The target is the Veg protein from Bacillota: MKPKTSIDSIRMKLDSHLGKRIKVRANEGRKRISVKEGILENTYPSIFVIRLDDESGRAVTWSYIDVLTDSVQIQFLEEAQEVSADS

The starting binder is a nanobody, numbered sequentially along its chain: EVQLVESGGGLVQPGGSLTLSCAASGFTVSDYDMAWYRQAPGKKRELVAYIDYGGGTEYMDSVKGRFTISRDNAKNSVYLQMNSLRAEDTAVYYCAKLVLIESPTTLRIENYWGQGTLVTVSS

Folding the sequences together gives this model.
């Protein structure tokens, strides 16, 4: 059985949280921390989109490569989507 | 005792080419996802190229088509071929071993770094 790559693991974890609240925390250097929090609106093969909680209703796009750094952490604020029990 | 030793950096003219090497010890490179990062003065360290343990590759947009990451499992080494170099490619380049840390609530990367090799692109 083939283990998952880092990008595959990130993609699969995000896929299971579609429509759920997530937070992306990034250390921008010089003690600056950037936090983007909102609803995971879409996942695509190479990017994902968060609809921010703020008044603007803006969306922020991230590539999976953008999160391949030890300065970025993704936090999942809700449980993953369950596999359908009806199928 | 994980060690990553980068080499191959130097001064090069715009449009030139360099090949960076990363010799790994203390682990087998083919068991891990590996990457090259770079850090220019005053900038945050950024991912340049990524190679998964199965040989799949990804690149940042600005280097796509110019840089190629590769691996030689027999030599336990990772390479970055850099072509059509530009002044903005000037940076210290780091080889990294990637370890994904995952829990029900958290996803992050833990990097293990080499000491870096300097690439200067100037006329």
């Amino acid at each position: 059985m083939k283990p998952k790559t880092s990008i595959d693991s990130i993609r699969m974890k995000l896929d299971s949280h579609l429509g759920k609240r997530i937070k992306v925390r990034a250390n921008e250097g010089r003690k600056r921390i950037s936090v983007k929090e909102g609803i995971l609106e879409n996942t695509y093969p190479s990017i994902f989109v968060i609809r921010l909680d703020d008044e603007s209703g803006r969306a922020v796009t991230w590539s999976y490569i953008d999160v391949l750094t030890d300065s970025v952490q993704i936090q999942f604020l809700e449980e993953a989507q369950e596999v359908s029990a009806d199928s | 005792e994980v060690q990553l030793v980068e080499s191959g950096g130097g001064l090069v003219q715009p449009g030139g080419s360099l090949t960076l090497s990363c010799a790994a010890s203390g682990f087998t490179v083919s068991d891990y996802d590996m990457a090259w990062y770079r850090q220019a003065p005053g900038k945050k360290r950024e991912l340049v190229a990524y190679i998964d343990y199965g040989g799949g590759t990804e690149y940042m947009d600005s280097v796509k088509g110019r840089f190629t990451i590769s691996r030689d499992n027999a030599k336990n080494s990772v390479y970055l071929q850099m072509n059509s170099l530009r002044a903005e490619d000037t940076a210290v380049y780091y080889c990294a071993k990637l370890v994904l840390i995952e829990s029900p609530t958290t996803l992050r990367i833990e990097n293990y770094w080499g000491q870096g090799t300097l690439v200067t692109v100037s006329s």

All structures and binding outcomes here are computational predictions, and none has been measured.

The binder's Asn111, in CDR3, has no steady contact with the target. Is predicted binding lower or higher after p.Asn111His? Neither; it is essentially the same, so the starting design remains the incumbent, the best design so far. The histidine rests against the target's Thr69 and hydrogen-bonds to its Leu68 backbone. Other contacts come and go around the interface, and the gains and losses may cancel.

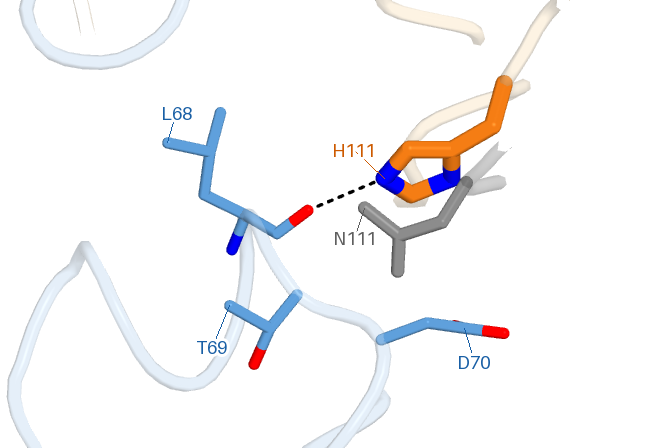
The swap p.Asn111His near target Leu68, Thr69 and Asp70, with the old side chain gray, the new one orange and target residues blue. Throughout, dashed lines are the polar contacts of just the one model drawn; the text goes by what most predictions agree on, which may be fewer bonds.

The binder's Ser103, also in CDR3, hydrogen-bonds through its backbone to target Lys13, while Asn111 has no regular partner. Could p.Ser103Asp/p.Asn111Met boost binding? No, the pair is predicted to reduce it and is dropped. Asp103 keeps the backbone bond and Met111 reaches target Thr69 and Asp70, but the binder's Leu47 and Tyr50 lose contacts. Neither swap can be blamed alone.

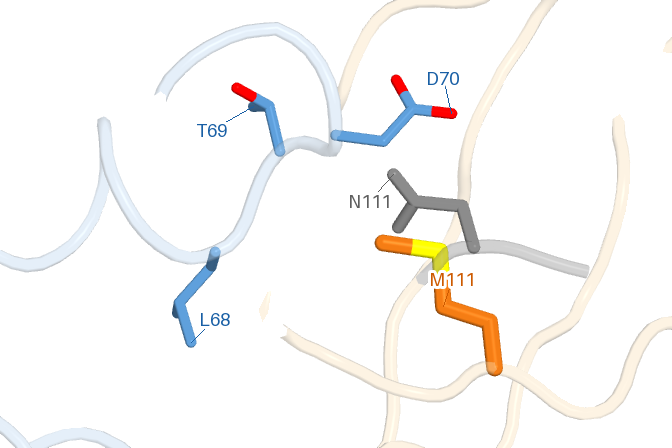
The swap p.Asn111Met beside target Leu68, Thr69 and Asp70.

Arg108 in CDR3 lies against the target's Gln73. With p.Arg108Leu, is modelled binding tightened or loosened? Seemingly neither, and the incumbent stays. Leucine touches Gln73 too, which suggests that this contact needs no positive charge.

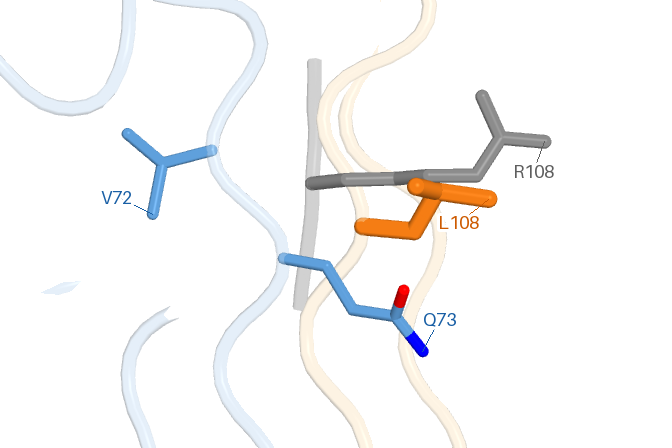
The swap p.Arg108Leu beside target Val72 and Gln73.

Next along CDR3, Ile109 touches target Leu68. Does p.Ile109Phe compromise predicted binding? No, it matches the incumbent, which is retained. The larger ring reaches target Ser6, Ile10 and Val67 as well as Leu68, so more nonpolar contact here is apparently not enough to help.

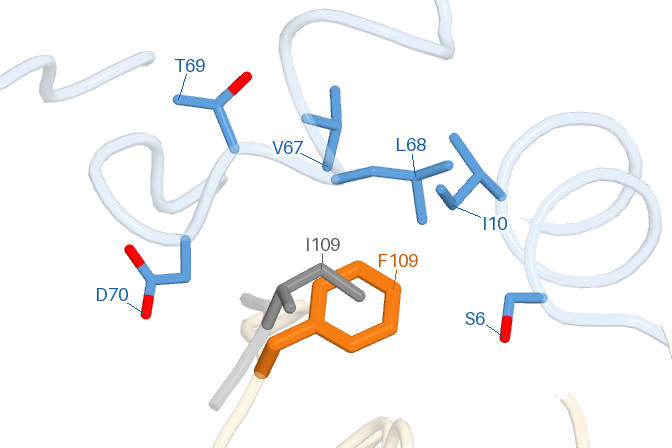
The swap p.Ile109Phe among target Ser6, Ile10, Val67 and Leu68.

Asp33 in CDR1 touches target Thr5 and hydrogen-bonds to Ser6. Tyr50 in CDR2 bonds to the backbone of target Ser6 and Ile7 and leans on both, as well as on Leu68. Is p.Asp33Leu/p.Tyr50His harmful or helpful? Very harmful, by prediction, and it is discarded. The variant cannot be placed reliably on the target. Leucine's side chain cannot hydrogen-bond as aspartate's does, which may matter, but the two swaps are not separated.

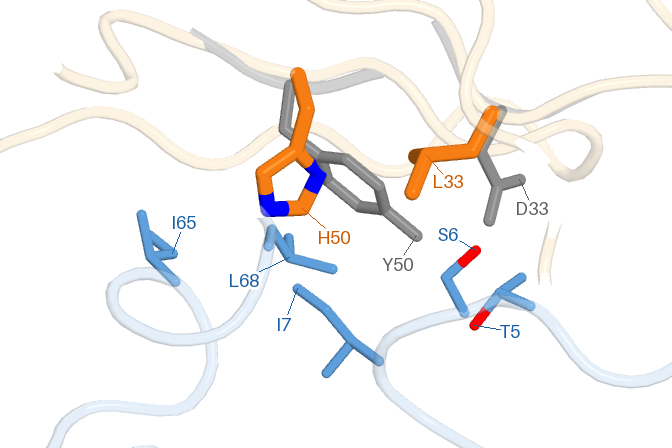
The swaps p.Asp33Leu/p.Tyr50His, laid onto the earlier design's pose, near target Thr5, Ser6, Ile7, Ile65 and Leu68.

This round returns to the binder's Ile109 and its contact with target Leu68. Would one anticipate p.Ile109Thr to bind less well than the incumbent? No; better binding is predicted, and it becomes the incumbent. Threonine still touches Leu68, meets target Asp70, and hydrogen-bonds to the backbone of Val67 and Leu68, although the binder's Tyr50 lets go of target Ser6. A small side chain with a hydroxyl plausibly suits the exposed backbone near the end of this target helix.

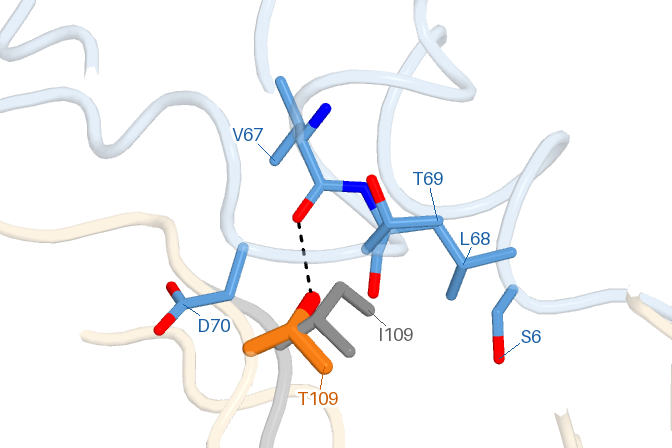
The swap p.Ile109Thr beside target Val67, Leu68, Thr69 and Asp70.

The binder's Tyr50 now rests on target Ile65 and Leu68. Leu107 in CDR3 nestles among target Ile10, Lys13, Val67, Ile74 and Phe76, pairing backbones with Ile74. Is predicted binding lower or higher after p.Tyr50Asp/p.Leu107Pro? Much lower, and the incumbent stands. No dependable complex emerges. Proline lacks the amide hydrogen used in strand pairing, and aspartate would put charge beside nonpolar residues, so either could be responsible.

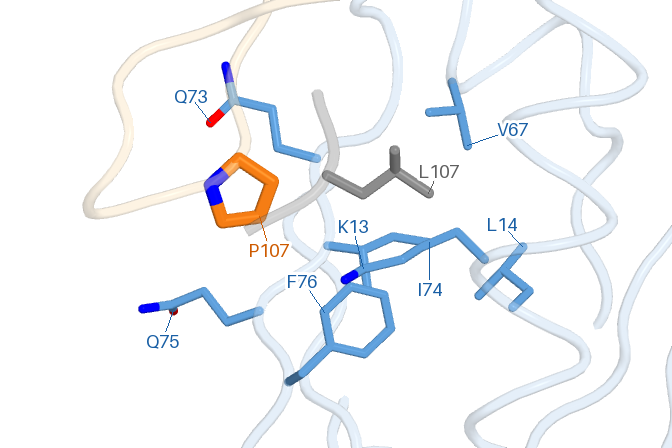
The swap p.Leu107Pro, laid onto the earlier design's pose, near target Lys13, Val67, Ile74 and Phe76.

Tyr53 in CDR2 touches target Lys4 and Thr5 and bonds to their backbone, while the binder's Thr109 bonds to the backbone of target Val67 and Leu68. Could p.Tyr53Phe/p.Thr109Leu boost binding? No, it is expected to stay level, and neither swap is kept. Those hydrogen bonds vanish, but Phe53 lies along target Pro3 to Thr5 and Leu109 touches Leu68. New contacts elsewhere, including a salt bridge from binder Arg45 to target Asp70, may compensate.

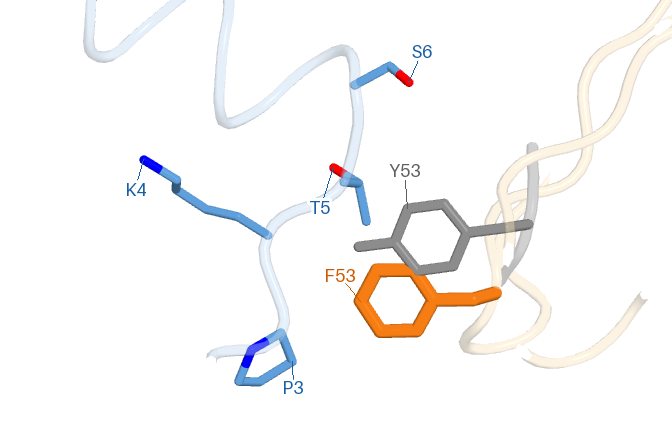
The swap p.Tyr53Phe beside target Pro3, Lys4, Thr5 and Ser6.

The binder's Tyr50 still covers target Ile65 and Leu68. With p.Tyr50Ser, is computed binding tightened or loosened? Seemingly neither, so tyrosine stays. Serine makes no lasting contact with the target, which implies that the ring contributes little in this design.

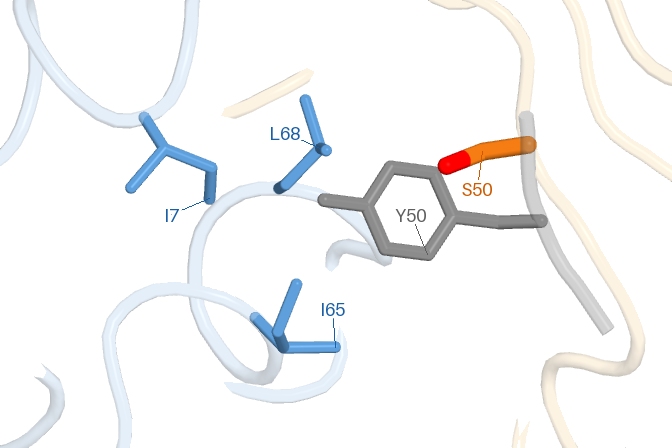
The swap p.Tyr50Ser near target Ile7, Ile65 and Leu68.

The binder's Leu107 occupies the hollow lined by target Ile10, Lys13, Val67, Ile74 and Phe76. Does p.Leu107Tyr compromise binding relative to the incumbent? Yes, severely in the prediction, and it is rejected. The variant finds no convincing position on the target. The hollow probably fits leucine closely and cannot take a longer, rigid ring with a polar tip.

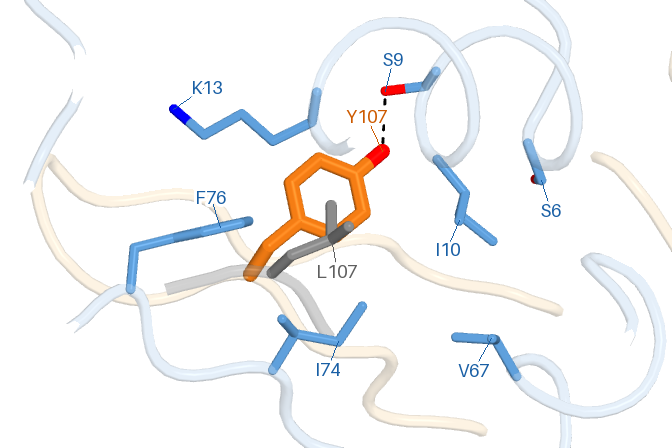
The swap p.Leu107Tyr among target Ile10, Lys13, Val67, Ile74 and Phe76.

In the incumbent, Glu102 of CDR3 only grazes target Lys13. Is p.Glu102Asp harmful or helpful? Helpful, according to the prediction, and it is carried forward. Aspartate settles against Lys13 and forms a salt bridge. Since the charge is unchanged, the shorter side chain presumably holds it in a better place.

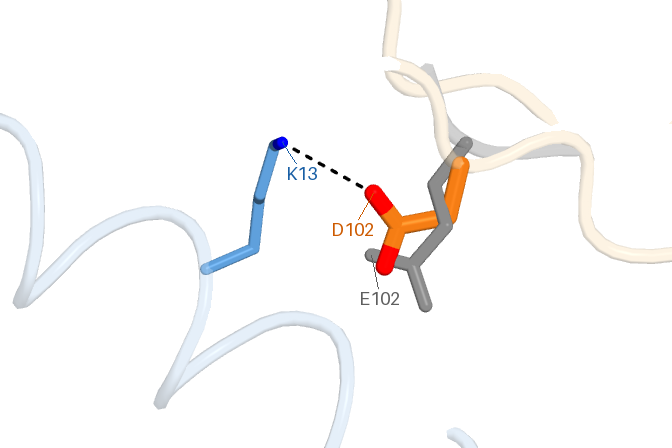
The swap p.Glu102Asp beside target Lys13.

The binder's Asp102 now pairs with target Lys13. Would one anticipate p.Asp102Tyr to bind less well? Yes, weaker binding is predicted, and aspartate stays. Tyrosine still lies against the lysine but forms no salt bridge, suggesting that touch alone does not replace the attraction between opposite charges.

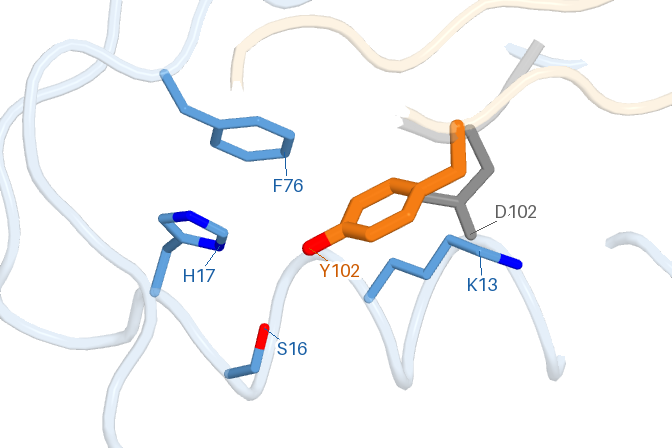
The swap p.Asp102Tyr near target Lys13, Ser16, His17 and Phe76.

Glu110 in CDR3 has no consistent partner on the target. Is predicted binding lower or higher after p.Glu110Lys? Higher, and the variant takes over as incumbent. Lysine has no consistent partner either, so the contacts do not explain the gain. Reversing the charge might affect the loop's shape or longer-range electrostatics.

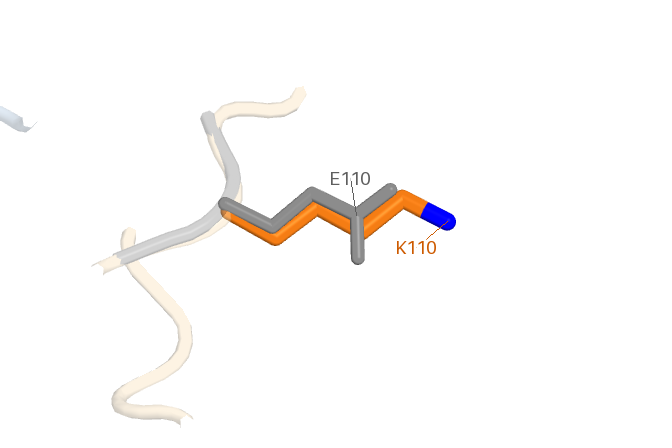
The swap p.Glu110Lys, with no target residue close enough to be drawn.

Leu98, near the start of CDR3, touches target Leu68. Could p.Leu98Tyr boost binding? No, it is expected to reduce it, and leucine is kept. Tyrosine meets the same residue, but the binder's Thr109 loses a backbone hydrogen bond that it makes to target Asp70 in the incumbent. The added bulk may nudge the loop, outweighing contacts gained near the target's N-terminus.

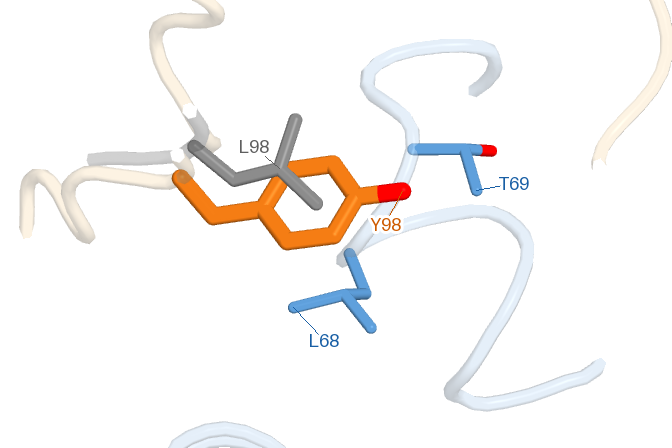
The swap p.Leu98Tyr beside target Leu68 and Thr69.

By now the binder's Arg108 forms a salt bridge with target Asp70 as well as touching Gln73. With p.Arg108Leu on this background, is modelled binding tightened or loosened? Loosened, by the look of it, so arginine remains. Leucine keeps the Gln73 contact, but target Asp70 loses both the bridge and its bond to the binder's Thr109 backbone. The same swap was probably neutral earlier because there was no bridge to lose.

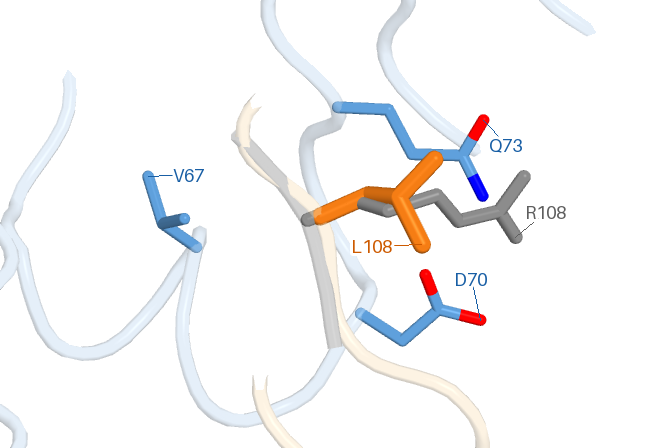
The swap p.Arg108Leu near target Val67, Asp70 and Gln73.

In CDR2, Tyr50 touches target Leu68 and Asp52 touches target Thr5. Does p.Tyr50Phe/p.Asp52Tyr compromise predicted binding? Yes, and the pair is set aside. Phe50 stays on Leu68, while Tyr52 meets target Ile7 instead of Thr5. Because position 50 tolerated serine earlier, suspicion falls on the bulky residue at 52, though this round does not isolate it.

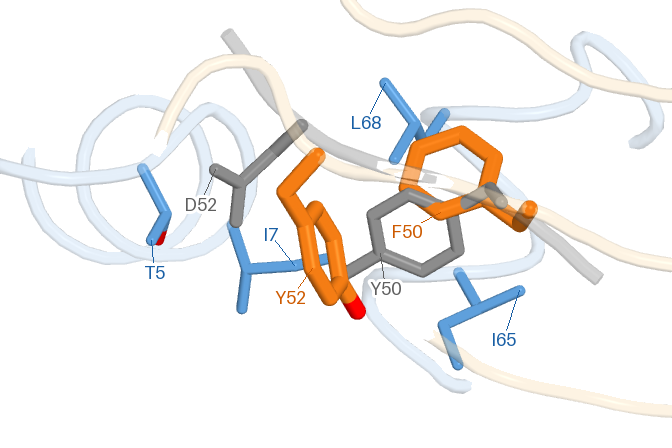
The swaps p.Tyr50Phe/p.Asp52Tyr near target Thr5, Ile7, Ile65 and Leu68.

The binder's Asn111 now just brushes target Thr69 and Asp70. Is p.Asn111His harmful or helpful in this setting? Helpful, as computed, and it joins the incumbent. The histidine ring sits against Thr69. It did so in the first round without benefit, so the swaps adopted since may have set the loop to make better use of it.

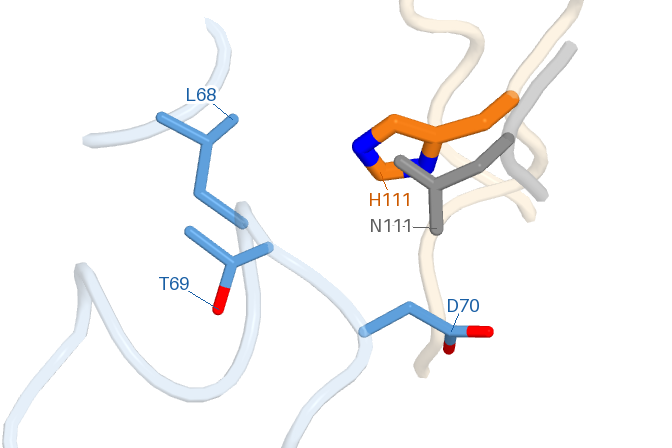
The swap p.Asn111His beside target Leu68, Thr69 and Asp70.

The binder's Asp102 still holds its salt bridge with target Lys13. Would one anticipate p.Asp102Gly to bind less well than the incumbent? Yes, far weaker binding is predicted, and the swap is dropped. Glycine keeps no stable contact with the target. It gives up both charge and packing, and its flexibility may also slacken the loop.

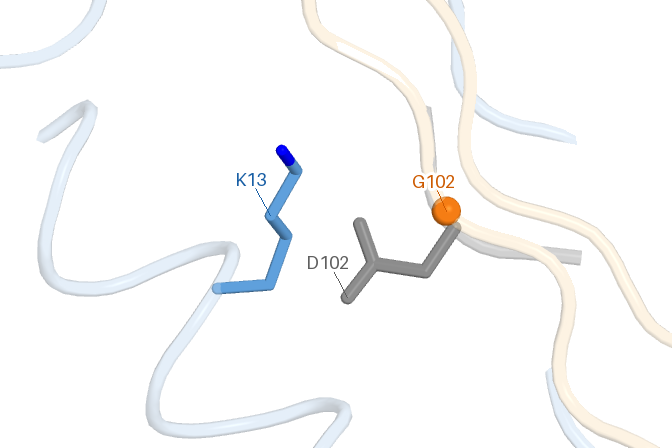
The swap p.Asp102Gly beside target Lys13.

Asp33 in CDR1 hydrogen-bonds to target Ser6, and Thr106 in CDR3 only skims target Ile74 and Phe76. Is predicted binding lower or higher after p.Asp33Thr/p.Thr106Leu? Higher, and both swaps are kept. Thr33 preserves the bond and Leu106 remains at the margin, while the binder's Asp52 gains packing and hydrogen bonds with target Ser6. Removing a nearby negative charge may let Asp52 settle there, but the credit belongs to the pair.

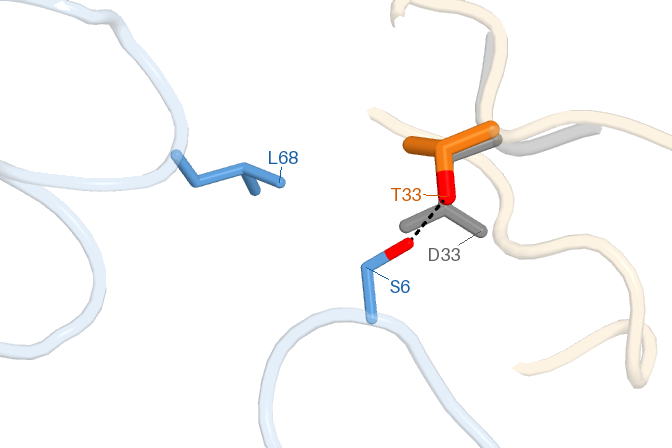
The swap p.Asp33Thr near target Ser6 and Leu68.

That variant is the best overall and is predicted to bind far better than the start, with a confidently modelled interface. It carries p.Asp33Thr/p.Glu102Asp/p.Thr106Leu/p.Ile109Thr/p.Glu110Lys/p.Asn111His.

Its sequence is: EVQLVESGGGLVQPGGSLTLSCAASGFTVSDYTMAWYRQAPGKKRELVAYIDYGGGTEYMDSVKGRFTISRDNAKNSVYLQMNSLRAEDTAVYYCAKLVLIDSPTLLRTKHYWGQGTLVTVSS

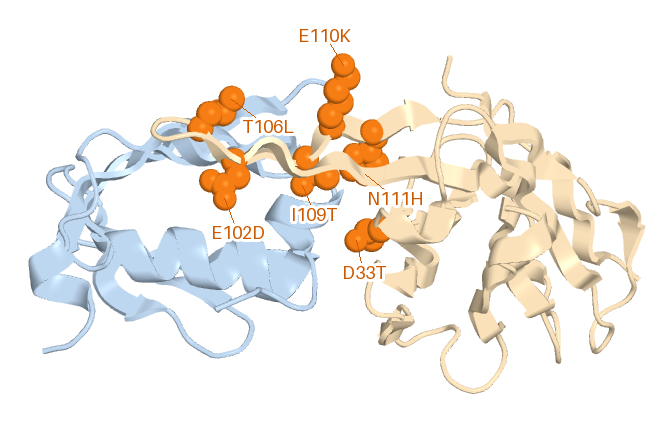
The whole final complex, with the target pale blue, the binder pale orange and side chains that differ from the start as orange spheres.

What, then, does this target want? The predictions favor an interface carried mainly by CDR3. Leucine at binder position 107 fills the hollow between the target's helices and its Ile74 to Phe76 strand, while the backbones of binder residues 105 and 107 pair with that strand. Salt bridges flank this anchor: a short acidic side chain at 102 for target Lys13, and arginine at 108 for target Asp70. Threonine at 109 suits the backbone of target Val67 and Leu68, and histidine at 111 suits Thr69, at least in the later designs. Lysine at 110 is favored for reasons the contacts do not reveal.

Near the target's N-terminus, the predictions favor small hydrogen-bonding side chains at binder positions 33 and 52, facing Ser6, with an aromatic ring at 53 along Lys4 and Thr5. Position 50 seems able to do without its ring. They disfavor tyrosine at 107 or 98, loss of the acid at 102, and loss of Arg108 once its bridge has formed. Proline at 107, leucine at 33 and tyrosine at 52 are also suspect, though each appears only alongside another swap. Since the same swaps at 108 and 111 fare differently as the design changes, a neutral prediction is worth revisiting once the neighboring residues have changed.